Q: A cysteine sits among arginines on a helix of the target, nicotinate-nucleotide--dimethylbenzimidazole phosphoribosyltransferase from Eubacteriales. What suits that surface?

The target sequence is MTWKETLEKIQAGEETARAQALRRWDSLAKPLGSLGILEEAIVRIAALTGTAEVCLKNRALVVLCADNGVVSQGVSQSDASVTRAVTAALGNQSSTVNYMAQKVNCQVVPVDLGVLDFLGAPGVKNCRVRNGTGDISQGPAMTRAQCIQAIETGISLAQEAKETGASILLTGEMGIGNTTTSCAVASVLLGRDPGQLAGRGSGLSEEGFRRKVRAIRQAICRNAPDPGDPISVLQTVGGLDLAGLCGLCLGGAYVRLPVLLDGLIADVAALCAVRLRPQAADALLAGHVSAEPGAQWVLQALGLRGMIQAEMRLGEGTGAVAALPLLDLALAVYQSGHTFAQLGIEAYTPQ

The starting minibinder is SYEFADRLQKRLRRKFPGYFIFVFLDPAEDKDYDPDDIPNLLDLMVGARPKAGGESLTFALILHKNDLDDETLEEAYEEVKEILEEWIEELNQ

Folding the sequences together gives this model.
């Protein structure tokens, strides 16, 4: 299925199921709305799936791995060898997110979209589009066809997860330099100076930070991305990981599978998806507000609030994984049957 | 402070809705620029991408001073507007 055919078939959440989920929450013997955005998350899932019977049993984290040519501009203290090493560790069940995912029964699916000079590793799905990306400060990251291929790969990964019985997708990424490409994409889509959005990552000096910001400005000027065409933005100043994550969001929306966003990189990719098809927003949940300065701006543009604010900045999907226990606690209450009617107490009315 | 750049950018985008306009803040050492000479505070970069029926244009204005006030905003807007109108006119020839 092409990306265009997928967009056309994405629909808004179902209002009947939304209303049923809201009534179910309000019937429970507790103050109205007292679990806050955790109640909203369950309601959003119900609306997306078309049933007030919410299931989160099978959870799959897709970790999209790619290298970014912009690292040649000195925008990160790490190099491409780190991307290869962590990608292999994800396949070997030994990266940070693997240990966290075990605690919440979340399957981890690492995917190679274009890790530089990567020959593959056990447990890593091969979906290579190209060998790293171009340096966005010198020209486009990739061709439009390559960007579309990465998006359609993300759509297919969501479809495969649904077919294998996943009830929720989590987003993750691994790619040195992708906070720089994410900042570039966010800058174009939000119309904000990258100096307001960029973070220091793993401890950039003042000079390193200025290099990062100037590289992003140069990328935007040189490539002239069209903010009205999110594919042009992903193609020119983005990356394969961002394009794949955008496709994962679109695919989740298409198959009616909730997509739990990790942090800044996933949020930026989700913004691209929503700008391509606004109805895709109904599939999205925000796991956490990452420590990156631009994270709040992107979440505001998505109309989402993070469930966790713990100043996390690791990536790999760790923020999304950390949010799963909160959803599990909310679901336990939602499914409890502990109603005002069962207690013989008059239900609250909204004031 | 990015507030001046953001305000200038928003006004320029409203005036020229067919173009993608950025006002970036990249301060130079203040002693090299006269705050009352707006054209000397700015560098203009133009990027282009092909599209159906012509080109999509990006104008990137690099503002080299960050301590400009609201009174200067109107002057900056009018100066930059004239510069962009001249550029657009030349491109349409």
């Amino acid at each position: 299925m092409t990306w265009k055919e997928t967009l056309e078939k994405i629909q808004a959440g179902e209002e009947t199921a939304r209303a049923q989920a809201l009534r179910r929450w309000d019937s429970l013997a507790k103050p109205l709305g007292s679990l806050g955005i955790l109640e909203e998350a369950i309601v959003r899932i119900a609306a997306l799936t078309g049933t007030a019977e919410v299931c989160l049993k099978n959870r799959a984290l897709v970790v999209l791995c790619a290298d970014n040519g912009v690292v040649s501009q000195g925008v990160s203290q790490s190099d491409a060898s780190v991307t290869r090493a962590v990608t292999a560790a994800l396949g070997n069940q030994s990266s940070t997110v693997n240990y966290m995912a075990q605690k919440v029964n979340c399957q981890v699916v690492p995917v190679d979209l274009g890790v530089l000079d990567f020959l593959g590793a056990p447990g890593v799905k091969n979906c290579r589009v190209r060998n790293g990306t171009g340096d966005i400060s010198q020209g486009p990251a990739m061709t439009r066809a390559q960007c579309i291929q990465a998006i359609e790969t993300g759509i297919s990964l969501a479809q495969e997860a649904k077919e294998t019985g996943a009830s929720i997708l989590l987003t993750g990424e691994m790619g040195i330099g992708n906070t720089t490409t994410s900042c570039a994409v966010a800058s174009v889509l939000l119309g904000r100076d990258p100096g307001q959005l960029a973070g220091r990552g793993s401890g950039l000096s003042e000079e390193g930070f200025r290099r990062k910001v100037r590289a992003i400005r140069q990328a935007i000027c040189r490539n002239a991305p069209d903010p009205g065409d999110p594919i042009s933005v992903l193609q020119t100043v983005g990356g394969l990981d961002l394009a794949g994550l955008c496709g994962l969001c679109l695919g989740g929306a298409y198959v009616r599978l909730p997509v739990l966003l990790d942090g800044l990189i996933a949020d930026v990719a989700a913004l691209c998806a929503v700008r391509l098809r606004p109805q895709a927003a109904d599939a999205l949940l925000a796991g956490h507000v990452s420590a990156e300065p631009g994270a709040q701006w992107v979440l505001q543009a998505l109309g989402l609030r993070g469930m966790i604010q713990a100043e996390m900045r690791l990536g790999e999907g760790t923020g999304a994984v950390a949010a799963l226990p909160l959803l599990d606690l909310a679901l336990a209450v939602y499914q409890s049957g502990h109603t005002f009617a069962q207690l013989g107490i008059e239900a609250y009315t909204p004031q | 402070s990015y507030e001046f750049a953001d305000r200038l950018q928003k006004r320029l985008r409203r005036k020229f809705p067919g173009y993608f306009i950025f006002v970036f803040l990249d301060p130079a050492e203040d002693k090299d620029y006269d705050p009352d000479d707006i054209p000397n505070l700015l560098d203009l970069m133009v990027g282009a991408r092909p599209k159906a029926g012509g080109e999509s244009l990006t104008f990137a204005l690099i503002l080299h001073k960050n301590d400009l006030d609201d009174e200067t905003l109107e002057e900056a807007y009018e100066e930059v507007k004239e510069i962009l109108e001249e550029w657009i006119e030349e491109l349409n020839q």

A: All structures and outcomes here are computed, and none is measured. The binder has 93 residues, so higher numbers belong to the target. Initially, binder F20, F22 and F24 lie along the first strand, covering target V188, P194, I220 and P227, while binder M45 and A60 meet that cysteine, C221.

Q: Does the variant with F to D at position 22, A to F at position 48 and T to V at position 58 lose predicted affinity?

A: No, it gains a great deal of predicted affinity and becomes the running best. D22 keeps only the I220 contact, giving up V188 and G191. On the third strand, V58 moves from A224 to C221 and R222, while F48, on the second, just grazes C221.

The binder shifts, losing hydrogen bonds to G191 and D193 and the contact between M45 and C221. In exchange, D26 rests against R214 and R217, and the P27 backbone hydrogen-bonds to R214. This new seating may explain the gain, but no single substitution can be credited.

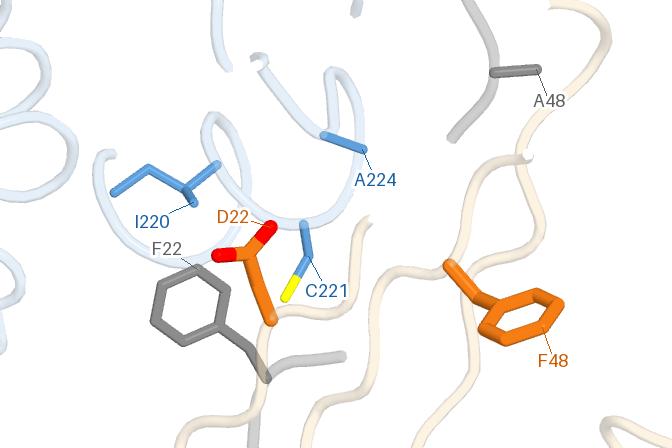
F to D at position 22 and A to F at position 48 near target I220, C221 and A224, with old side chains gray, new ones orange and target residues blue. Throughout, dashed lines are the polar contacts of just the one model drawn; a bond that most other predictions lack is treated as absent in the text.

Q: Could Y to T at position 2, F to K at position 20 and F to R at position 24 give a tighter modelled hold?

A: No, the predicted hold is far looser, with no reliable placement. In the running best, Y2 on the first helix touches D193 and Q196, F20 covers D226 and P227, and F24 nestles among D193, P194, R217, I220 and C221. Losing three rings probably costs packing, and the target's arginines may repel the added positive charges.

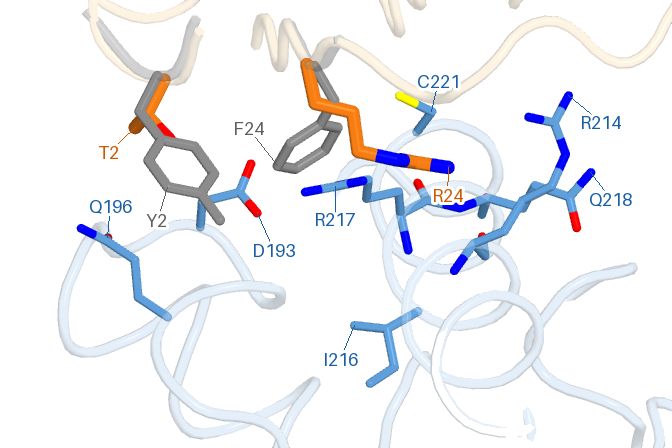
F to R at position 24 and Y to T at position 2, overlaid near target D193, Q196, R217 and C221.

Q: Do Y to E at position 2, F to Y at position 24 and D to E at position 26 improve predicted binding?

A: No, a large regression is predicted, and the binder's position is uncertain. D26 forms salt bridges with R214 and R217, which a longer acid may fit poorly. The added hydroxyl at 24 or the lost ring at 2 could also be responsible.

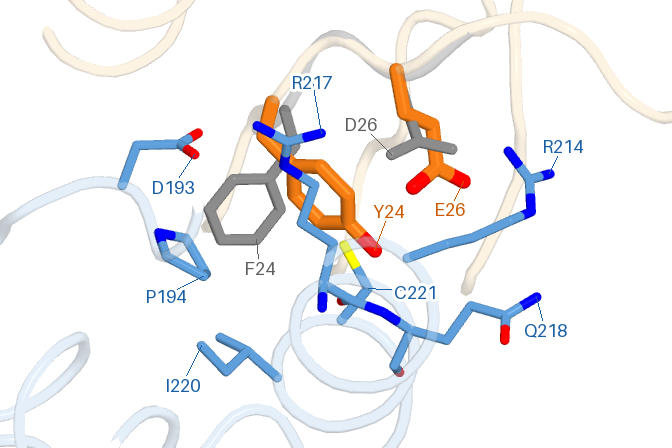
F to Y at position 24 and D to E at position 26, overlaid near target R214, R217 and I220.

Q: Would the variant with F to W at position 24, E to Q at position 29 and G to V at position 47 be expected to bind less well than the running best?

A: Yes, much weaker binding is predicted, with no dependable pose. Tryptophan may be too bulky for the F24 site, and glutamine cannot keep the salt bridge from loop residue E29 to R214. Valine also adds bulk where G47, on the second strand, skims C221.

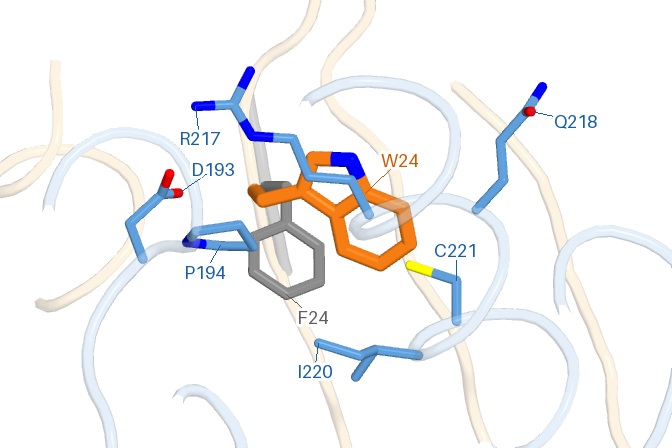
F to W at position 24, overlaid near target P194, R217, I220 and C221.

Q: Does the variant with Y to W at position 2 and D to S at position 26 lose computed affinity?

A: Yes, much predicted affinity is lost. W2 still touches D193 and Q196, but S26 offers only a hydrogen bond to R217 in place of the salt bridges to R214 and R217. F20 also loses P227, and F24 loses D193. The missing charge is a likely cause, though it is not isolated.

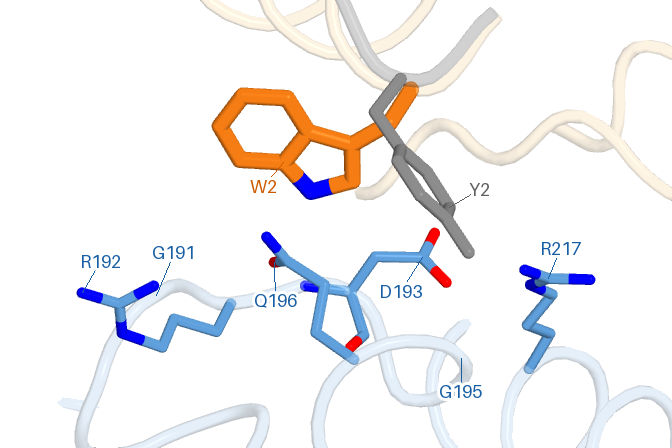
Y to W at position 2 near target D193, G195 and Q196.

Q: Could P to S at position 35 and F to A at position 48 tighten the modelled hold?

A: Yes, a tighter hold is predicted, and this becomes the running best. Loop position 35 has no lasting target contact before or after, and restoring A48 removes a glancing contact with C221. Elsewhere, binder D32 gains a salt bridge to R214. Serine might free the loop to reach it, but the substituted residues' own contacts do not explain the gain.

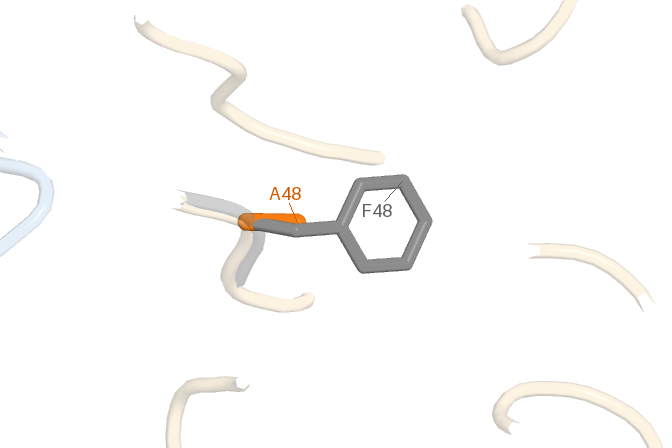
F to A at position 48, with no target residue close enough to draw.

Q: Do P to K at position 17 and D to F at position 22 represent an improvement?

A: No, they bring a large predicted regression and no trustworthy placement. P17 lies in a loop without steady target contact, so suspicion falls on replacing the small acid beside I220 with a ring. Losing the proline could also affect the fold.

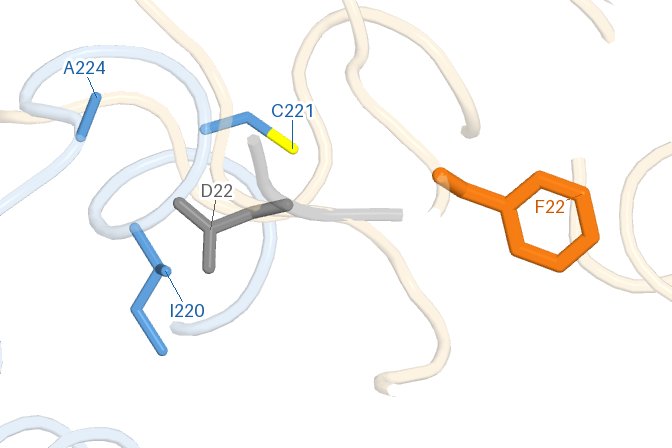
D to F at position 22, overlaid near target I220, C221 and A224.

Q: Would the variant with D to F at position 22, V to T at position 58 and E to K at position 90 be expected to bind less well?

A: Yes, far weaker binding is expected. F22 reaches V188 as well as I220, and T58 leaves C221 and R222 for A224. Position 90, on the second helix, stays out of contact. The starting hydrogen bonds to G191 and D193 return, while R214 loses its packing with D26, its hydrogen bond with P27 and its salt bridge with D32. This suggests that positions 22 and 58 help decide how the binder sits.

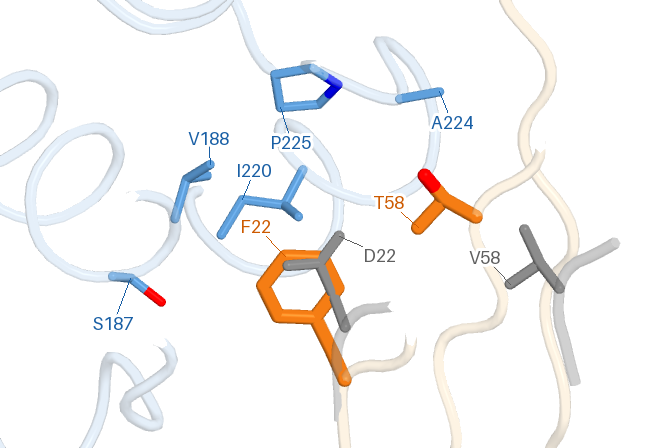
D to F at position 22 and V to T at position 58 near target V188, I220 and A224.

Q: Does the variant with F to L at position 20, D to N at position 22 and F to R at position 24 lose computed affinity?

A: Yes, predicted affinity falls sharply, and no pose is reliable. The rings against P227 and P194 are gone, as is the acid beside I220. Poorer packing and a more positive strand facing arginines are both plausible causes.

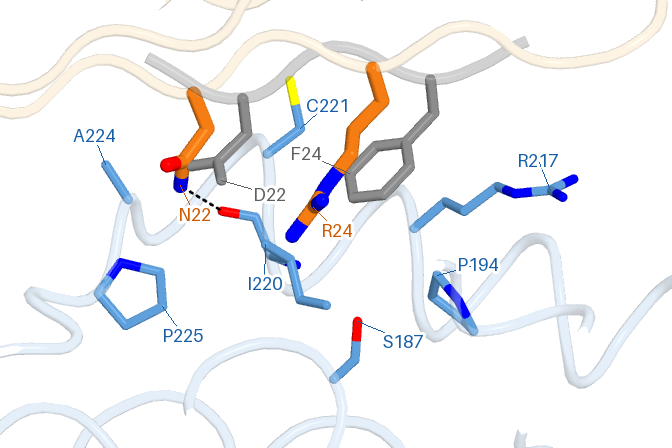
F to R at position 24 and D to N at position 22 near target P194, R217 and I220.

Q: Could D to F at position 22 and D to E at position 30 give a tighter predicted hold?

A: No, the modelled hold is far looser and the placement uncertain. The substitution at 30 is conservative and lies at a loop position without lasting target contact, which again points toward the loss of D22 beside I220.

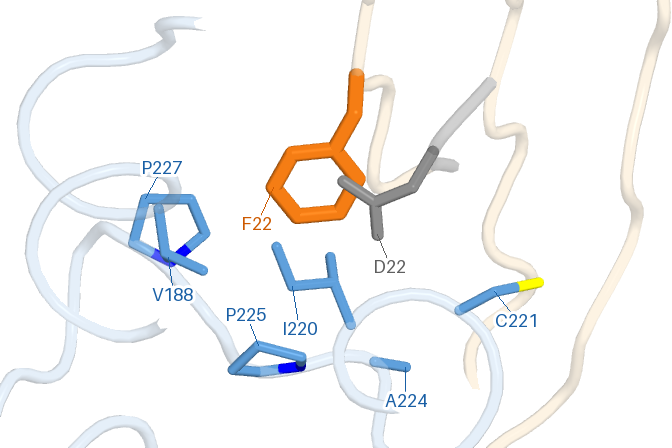
D to F at position 22 near target V188, I220 and P227.

Q: Do D to L at position 22, V to T at position 58 and E to K at position 90 improve modelled binding?

A: No, a large regression is predicted, without a convincing pose. Although D22 touches the nonpolar I220, a larger hydrophobic residue may upset the seating. Threonine also introduces a hydroxyl where V58 meets C221 and R222, while E90 has no steady contact to lose.

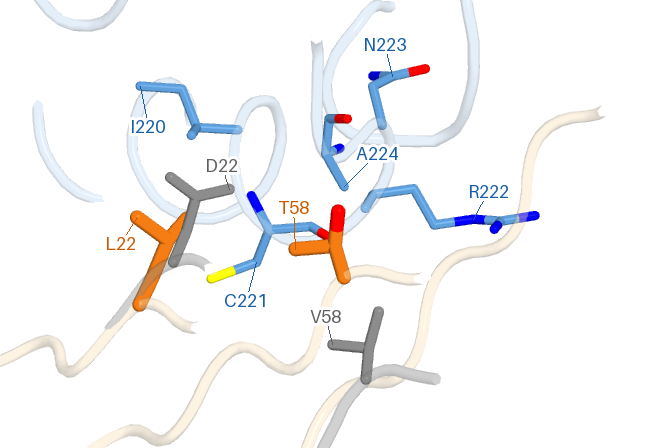
V to T at position 58 and D to L at position 22, overlaid near target I220, C221 and R222.

Q: Would the variant with F to A at position 20 and R to Y at position 49 be expected to bind less well?

A: Yes, much weaker binding is predicted, with the placement unresolved. R49, on the second strand, hydrogen-bonds to the backbone of N223 and A224, which tyrosine probably cannot reproduce. Alanine also removes the ring covering D226 and P227.

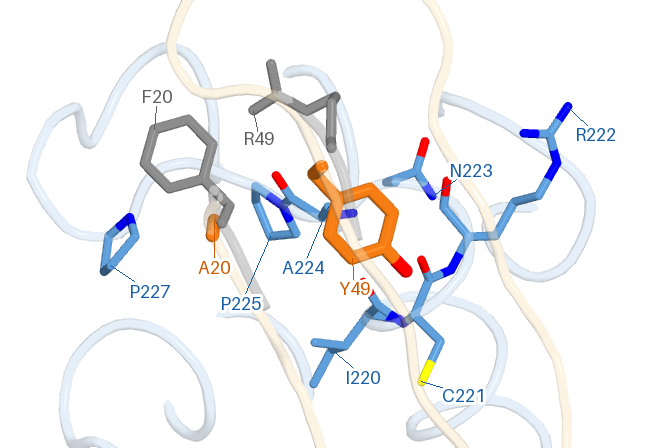
R to Y at position 49 and F to A at position 20, overlaid near target N223, A224 and P227.

Q: Does the variant with L to F at position 25 and P to R at position 27 lose computed affinity?

A: Yes, the predicted loss is large, and no clear pose emerges. These first-strand residues hydrogen-bond through their backbones, L25 to R217 and P27 to R214. The new side chains may distort that stretch, and R27 puts positive charge near the arginines.

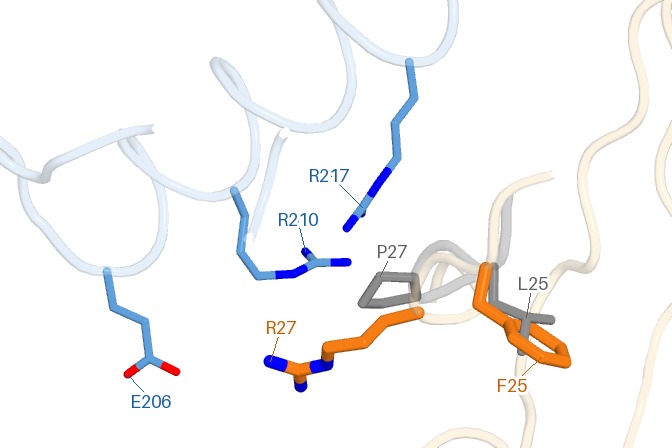
P to R at position 27 and L to F at position 25 near target E206, R210 and R217.

Q: Which design is best overall?

A: The one carrying F to D at position 22, P to S at position 35 and T to V at position 58, which is predicted to bind far better than the start.

Its sequence is SYEFADRLQKRLRRKFPGYFIDVFLDPAEDKDYDSDDIPNLLDLMVGARPKAGGESLVFALILHKNDLDDETLEEAYEEVKEILEEWIEELNQ

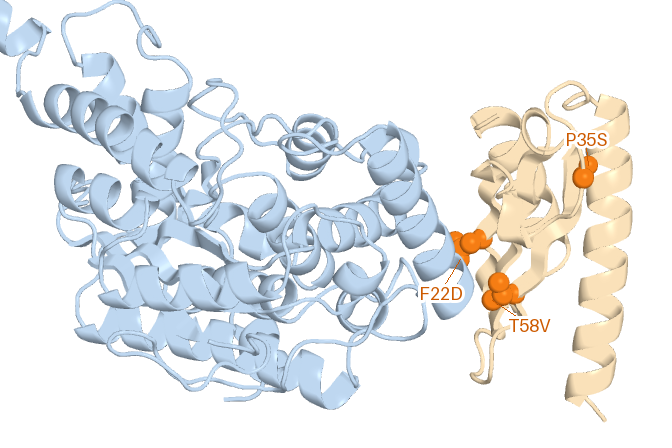
The final complex, with the target pale blue, the binder pale orange and side chains that differ from the start as orange spheres.

Q: What does this target want from a binder?

A: The predictions favor acids around its arginines: binder D26 pairs with R214 and R217, and E29, D32 and D43 also pair with R214. They favor phenylalanine at 24 against P194, I220 and C221, rings at 2 and 20, and arginine at 49 to bond with the target's backbone. Aspartate at 22 together with valine at 58 appears to support the preferred seating.

They disfavor large hydrophobic residues at 22, added positive charge along the first strand, and even similar replacements for F24 or D26. Because the substitutions all come in combinations, each single-position preference remains an inference.